Substitutions in a minibinder against a bacterial DUF1993 domain-containing protein

The target was a bacterial DUF1993 domain-containing protein, or possibly one domain of it: MQLTMHQAAVPPLRRTLTNLIGVLAKAQAHAESQGLDPAVLLGSRLYPDMFPLTRQVQIAADIARRGVARLAGVEAAAVADDETSFEQLIVRLRNAIGELDGYSPEQLEGSAGRQVTVPVGRGQTITMEGWPFLSSFVLPNVYFHVTTAYGILRHNGVVLGKRDYLGEP

The starting design was a 77-residue minibinder: DNEEFKKEFKKLKKKLKKEMEDYDDGEDEIEFLERIVARIREFRASVSNSPETQELAKKFKAEVQSKLRDLYMFEGG

The two are predicted to dock like this:
Amino acid sequence: MQLTMHQAAVPPLRRTLTNLIGVLAKAQAHAESQGLDPAVLLGSRLYPDMFPLTRQVQIAADIARRGVARLAGVEAAAVADDETSFEQLIVRLRNAIGELDGYSPEQLEGSAGRQVTVPVGRGQTITMEGWPFLSSFVLPNVYFHVTTAYGILRHNGVVLGKRDYLGEP
Amino acid sequence: DNEEFKKEFKKLKKKLKKEMEDYDDGEDEIEFLERIVARIREFRASVSNSPETQELAKKFKAEVQSKLRDLYMFEGG
Repeated sequence: MQLTMHQAAVPPLRRTLTNLIGVLAKAQAHAESQGLDPAVLLGSRLYPDMFPLTRQVQIAADIARRGVARLAGVEAAAVADDETSFEQLIVRLRNAIGELDGYSPEQLEGSAGRQVTVPVGRGQTITMEGWPFLSSFVLPNVYFHVTTAYGILRHNGVVLGKRDYLGEP
Repeated sequence: DNEEFKKEFKKLKKKLKKEMEDYDDGEDEIEFLERIVARIREFRASVSNSPETQELAKKFKAEVQSKLRDLYMFEGG
């Protein structure tokens, strides 16, 4: 059976965002059990010039949403980064998953060879085919930010392991 | 009161859009846009009792943050 672009994009992104919800739920429970202000974890970062936890989650969700939308040839709605709680971040992830679930295989048909134009700042764009866009930019970026979110939380003492990131088989 | 805040927001939005149009390469674009977002955030705080103006500012902030998301594809962590 041949792999489709939908199978390559939507199930993997849906899975990693779903697992991130579980990671955030553990972080919230950790803060409660330790008497920590959740804002301390939400604002934590691995180093001063890296993004805090809240931003890492927001970016992961948005790259997933915008990546699939570009493969489908549609525009994703802009979403403000207003979250100040674990509950609000979990809602953002659920909404992103819902958007991913709304794409049919037909909407992504033919996208592997389709030209995708991506802004890179300063009024410049680059163009690449949909498969390299998904495989070399969208997926690695989402994993980067999800893993960084995991790392921030683990560094702060939240009991997490690789299984939380990978999820159940 | 609500109409006055909406007028102030439209003035701010026009000013910020001009600054973004006039942006040049002398400054890091991520840092520039983050300051634009910060100014919108400050405005939203000053009109906390105007839900309609809050929503207009929230939408504009989201538009600027969307530009940042594109830059984060290649930079930022």

All structures and changes in binding were computed, and none was checked by experiment.

The first variant combined p.Lys61Arg, p.Ala62Asn and p.Leu71Tyr in the binder's third helix. Lys61 had formed a salt bridge with target Asp82, Ala62 had rested against target Ala78, Val79 and Ala80, and Leu71 had grazed target Val120 and Gly121. Predicted binding was weaker than for the parent, meaning the best design so far, which was replaced only when a variant beat it. The complex could not be modelled reliably. Asparagine may have crowded the target loop, but its effect was not isolated.

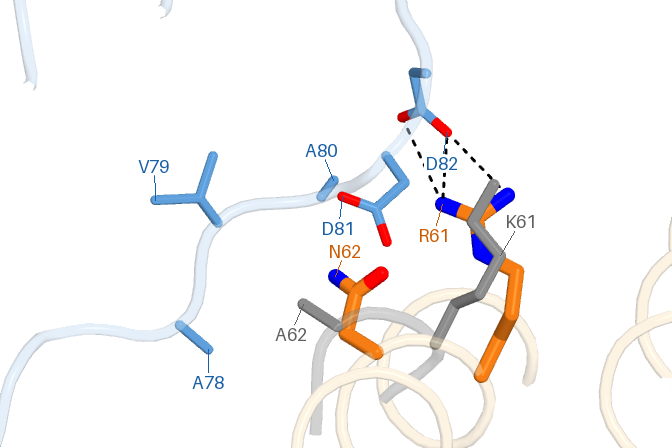
Binder p.Ala62Asn and p.Lys61Arg beside target Ala78 to Asp82, with old side chains gray, new ones orange and target residues blue. These views use one predicted model apiece and draw its polar contacts as dashes; the text follows the consensus of the predictions, so the two can differ.

Near the end of the same helix, p.Met73Lys replaced a methionine that lay against target Phe137 and hydrogen-bonded through its backbone to target Asn141. Computed binding went down sharply. No dependable placement emerged, perhaps because a charged amine is costly to bury in nonpolar surroundings.

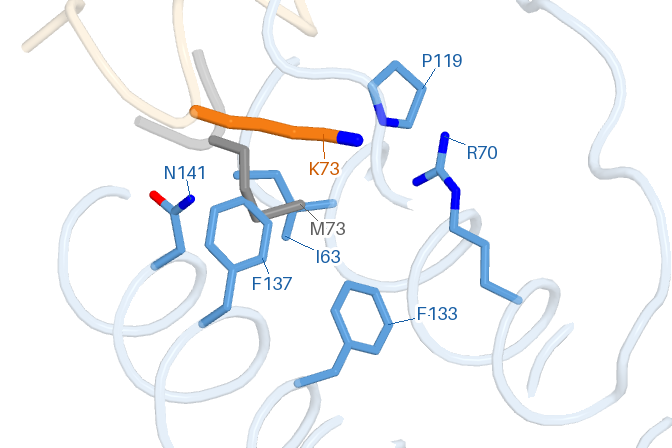
Binder p.Met73Lys with target Ile63, Phe133, Phe137 and Asn141.

Next came p.Glu29Ser in the second helix, with p.Glu63Arg and p.Asp70Glu in the third. Glu29 had contacted target Gly121 and Arg122, and Glu63 had brushed target Ala78. Asp70 had paired with target Arg66 and Arg70 while touching target Pro119. The variant came out far behind in the prediction, and its structure was uncertain. A longer acid might have fitted the arginine pair poorly, although either other substitution could have been responsible.

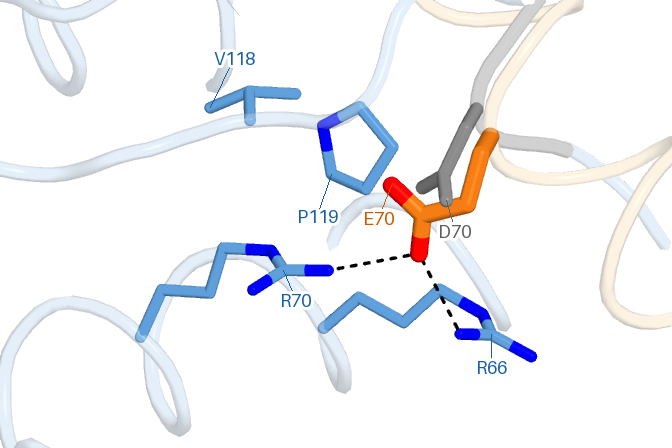
Binder p.Asp70Glu with target Arg66, Arg70 and Pro119.

The substitution p.Ser66Tyr changed a third-helix serine whose contact was a hydrogen bond to target Arg66. The modelled interaction got stronger, and this variant became the parent. Tyr66 bonded to target Arg66 through its backbone, lay against target Arg66, Glu75, Ala77 and Ala78, and hydrogen-bonded to Glu75 and the Ala76 backbone. Binder Leu71 also settled against target Val120. The ring probably covered surface that serine could not reach, while its hydroxyl suited the polar groups of the loop.

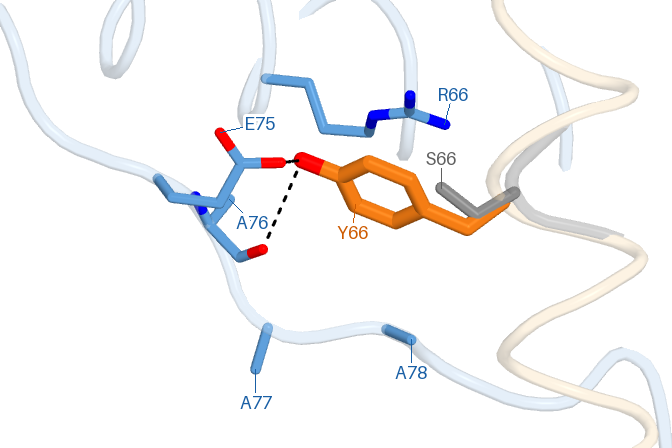
Binder p.Ser66Tyr with target Arg66 and Glu75 to Ala78.

One helical turn earlier, p.Ala62His altered the alanine facing target Ala78, Val79 and Ala80. Predicted binding was much weaker, and the binder could not be placed with confidence. The helix seemed to approach this loop too closely to admit a larger side chain, which would also fit the earlier asparagine result.

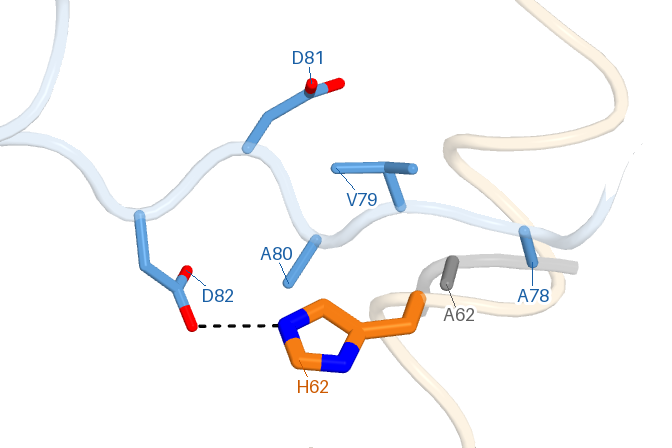
Binder p.Ala62His beside target Ala78 to Asp82.

In the second helix, p.Arg44Leu replaced an arginine salt-bridged to target Asp82. Computed binding went down steeply. Leucine found no lasting partner, binder Lys58 lost target Ala80, and binder Ala62 lost target Ala78 and Val79. The charge pair had probably helped hold that whole loop against the binder.

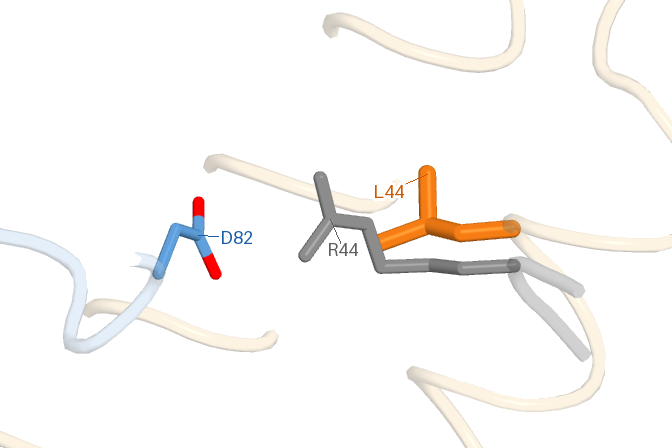
Binder p.Arg44Leu with target Asp82.

Another variant joined p.Arg41Lys in the second helix to p.Gln65Ser and p.Tyr66Leu in the third. Arg41 had made no persistent contact, Gln65 had touched target Asp81 and bonded to its backbone, and Tyr66 had spanned target Arg66 and the loop from Glu75 to Ala78. In the prediction it came out far behind, with no trustworthy structure. Losing the tyrosine's ring and hydroxyl was a plausible cause, though not one tested separately here.

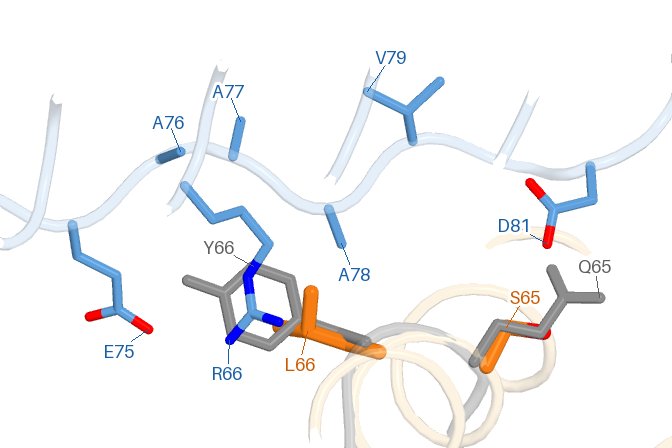
Binder p.Tyr66Leu and p.Gln65Ser with target Arg66, Glu75, Ala78 and Asp81.

Toward the end of the third helix, p.Asp70Gln, p.Met73Gln and p.Phe74Leu were made together. Asp70 had bridged target Arg66 and Arg70, Met73 had touched target Phe133 and Phe137, and Phe74 had nestled among target Val118, Val120, Ile126 and Phe137. The modelled interaction got much weaker. The new contacts could not be established, but neutralizing the acid while adding an amide to a hydrophobic patch may have been costly on both counts.

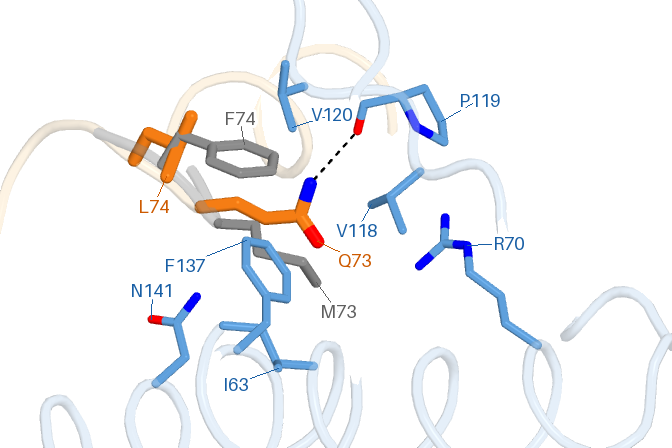
Binder p.Met73Gln and p.Phe74Leu with target Val118, Val120, Phe137 and Asn141.

With p.Glu29Met, the change fell on a second-helix glutamate that leaned on target Gly121 and hydrogen-bonded to the backbone of target Arg122. Predicted binding was weaker. Methionine only skimmed those residues, and binder Ala62 lost target Val79. The likely explanation was that a nonpolar side chain could not replace the hydrogen bond.

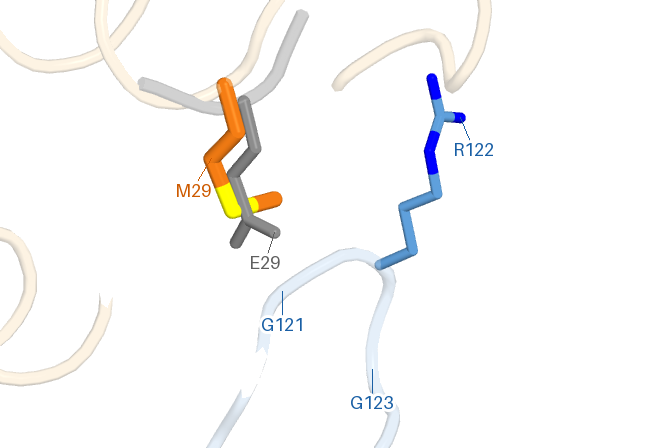
Binder p.Glu29Met with target Gly121, Arg122 and Gly123.

The same glutamate changed in a variant carrying p.Glu29Ile, p.Lys58Arg and p.Tyr72Glu. In the third helix, Lys58 had touched target Ala80 and Asp82, and Tyr72 had lain against target Phe51 and Ile59. Computed binding went down. Glu72 kept the tyrosine's packing partners and added a salt bridge to target Arg55, but Ile29 and Arg58 held no stable contacts. Binder Tyr23 and Ile30 reached target Arg122 and Asp49, respectively, while binder Glu34 and Arg44 lost their salt bridges. The losses apparently outweighed the gains, with no single substitution identifiable as the cause.

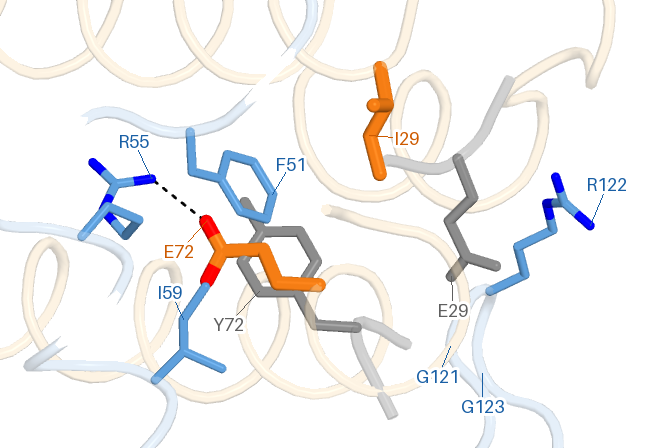
Binder p.Tyr72Glu and p.Glu29Ile with target Phe51, Arg55, Ile59 and Arg122.

On its own, p.Lys61Leu exchanged the third-helix lysine paired with target Asp82. This variant came out ahead in the prediction and became the parent, retaining Tyr66. Leu61 rested on target Ala80, binder Arg41 and Lys58 formed salt bridges to Asp82, and Arg41 also bonded to the backbone of target Asp81. Removing one of several crowded positive charges may have let the others engage the loop.

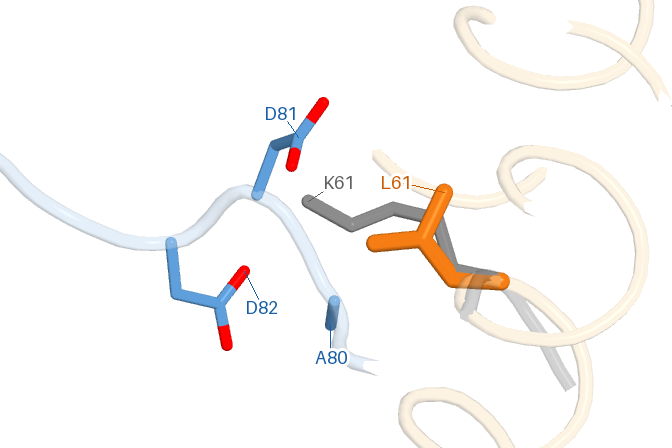
Binder p.Lys61Leu with target Ala80, Asp81 and Asp82.

In the loop before the second helix, p.Asp25Gly removed an aspartate that met target Arg122 through packing, a salt bridge and a backbone hydrogen bond. Predicted binding was about the same, and the parent was kept. Glycine preserved only the backbone bond, suggesting that the side chain had contributed little overall.

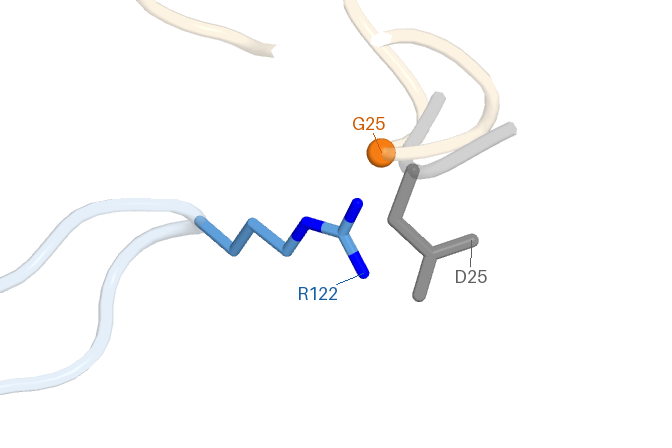
Binder p.Asp25Gly with target Arg122.

The following variant brought together p.Ile30Thr, p.Tyr72Glu and p.Phe74Ile. Ile30, in the second helix, had no regular target partner. Tyr72 had touched target Phe51 and Ile59 and hydrogen-bonded to target Arg55, while Phe74 had contacted target Val118, Val120, Ile126 and Phe137. Computed binding went up, and all three substitutions were carried forward. Thr30 remained unengaged, Glu72 kept Phe51 and formed a salt bridge with Arg55, and Ile74 kept Val120 and Phe137. Binder Met73 left target Phe133 and met target Asp62, Ile63 and Arg66, while binder Arg69 and Leu71 lost contacts with target Gln58 and Val120, respectively. The new charge pair and the reseated methionine might both have helped, but the credit could not be divided, and Glu72 had also appeared in a variant that fell behind.

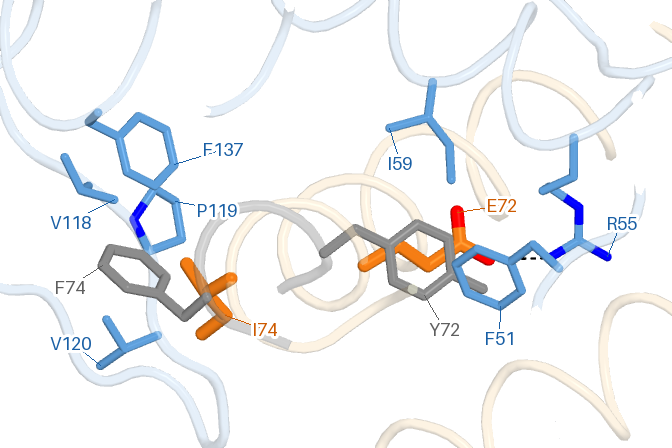
Binder p.Phe74Ile and p.Tyr72Glu with target Phe51, Arg55, Val120 and Phe137.

Then p.Leu33Ser, p.Lys58Arg and p.Gln65Ser were combined. Leu33, in the second helix, had lacked a consistent contact, Lys58 had touched target Ala80 and paired with target Asp82, and Gln65 had bonded to the backbone of target Asp81. The modelled interaction got weaker. Ser33 reached target Phe51 and Arg55, and Ser65 kept the glutamine's contacts, but Arg58 made only glancing ones. Among other shifts, the salt bridges from binder Arg41 to target Asp82 and from binder Asp70 to target Arg70 disappeared, and binder Asp28 approached the like-charged target Asp49. Poorer charge pairing may have outweighed the additions.

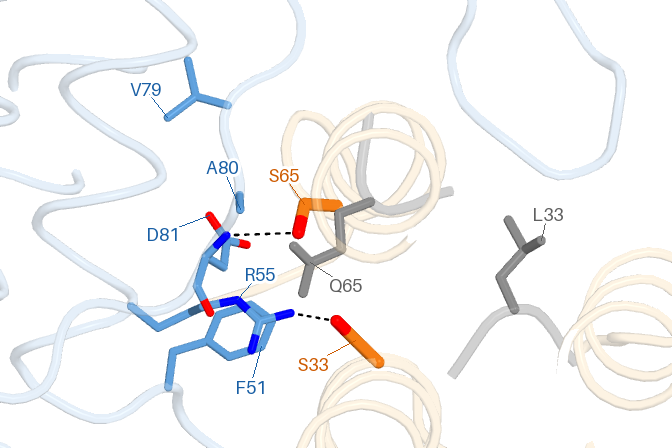
Binder p.Gln65Ser and p.Leu33Ser with target Phe51, Arg55 and Asp81.

A further variant carried p.Gln65Ser, p.Tyr66Ala and p.Gly77Lys. Gln65 had held target Asp81, Tyr66 had covered target Arg66, Glu75 and Ala78, and the terminal Gly77 had bonded through its backbone to target Phe51 and Gln56. Predicted binding was far weaker. Lys77 kept those bonds, touched target Met50 and paired with target Asp49. However, Ser65 disengaged, Ala66 scarcely reached the target, and binder Arg41, Ala62 and Arg69 lost contacts. Removal of the tyrosine was again a likely contributor, though not an isolated one.

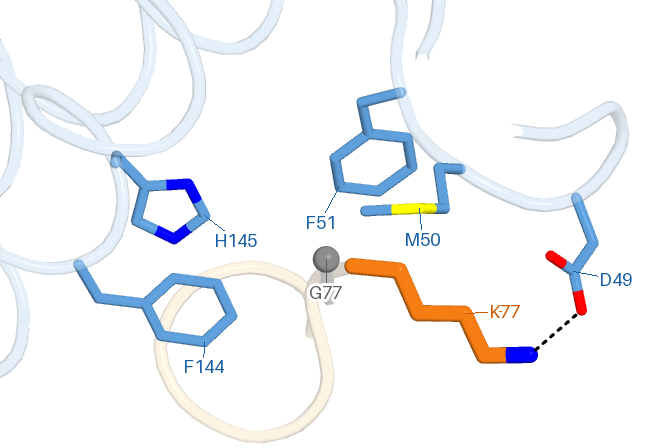
Binder p.Gly77Lys with target Asp49, Met50 and Phe51.

Early in the third helix, p.Gln54Lys changed a glutamine with no sustained target contact. Computed binding stayed roughly level, leaving the parent in place. Lys54 also found no partner, probably because it lay outside the interface, and binder Lys58 lost its salt bridge to target Asp82 at little apparent cost.

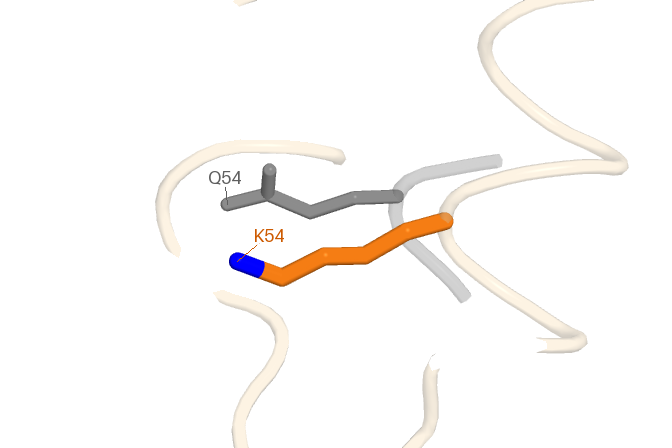
Binder p.Gln54Lys, with no target residue near enough to be drawn.

The loop substitution p.Asp25Gly was repeated on the newer parent, where Asp25 made a salt bridge and a backbone hydrogen bond with target Arg122. The modelled interaction was essentially unchanged, and glycine was not adopted. The backbone bond again survived, supporting the inference that this side chain was dispensable.

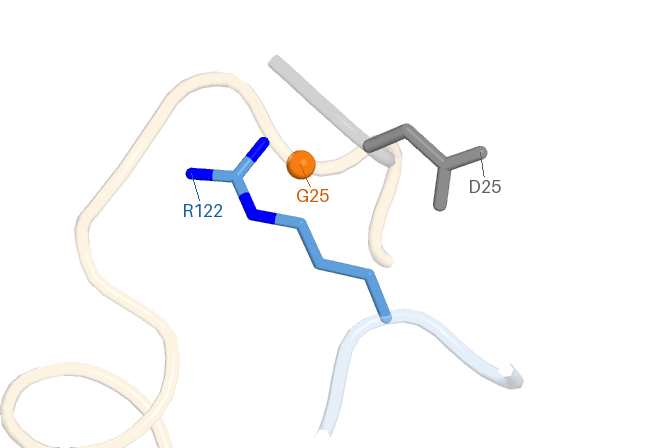
Binder p.Asp25Gly beside target Arg122.

The best design carried p.Ile30Thr, p.Lys61Leu, p.Ser66Tyr, p.Tyr72Glu and p.Phe74Ile. It came out far ahead of the starting design in the prediction, with a confidently modelled interface. Its sequence was: DNEEFKKEFKKLKKKLKKEMEDYDDGEDETEFLERIVARIREFRASVSNSPETQELAKKFLAEVQYKLRDLEMIEGG

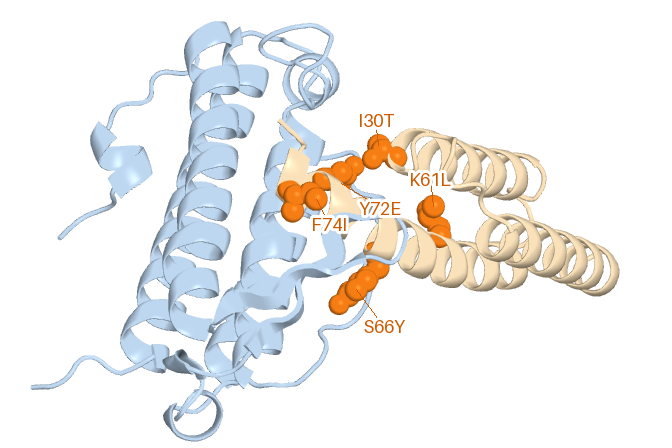
The whole final complex, with the target pale blue, the binder pale orange and side chains that differ from the start as orange spheres.

Overall, the predictions favored an interface carried by the binder's third helix and supported by its second. Along the target loop from Glu75 to Asp82, single substitutions supported tyrosine at binder position 66, a small alanine at 62, arginine at 44 and leucine over lysine at 61. Binder Arg41 and Gln65 added hydrogen bonds there, though neither was tested alone. Elsewhere, the predictions preferred nonpolar methionine at binder position 73 and hydrogen-bonding glutamate at 29. The evidence for binder Asp70 facing target Arg66 and Arg70, Glu72 facing target Arg55, and Ile74 against target Val120 and Phe137 came only from combined substitutions and was less certain.

The changes to avoid, judging by predicted binding, were bulk at binder position 62, positive charge at 73, nonpolar replacements at 29 or 44, and probably any loss of the ring at 66. Binder positions 25 and 54 tolerated the substitutions tried, and new contacts near target Asp49 did not rescue variants that had lost established ones.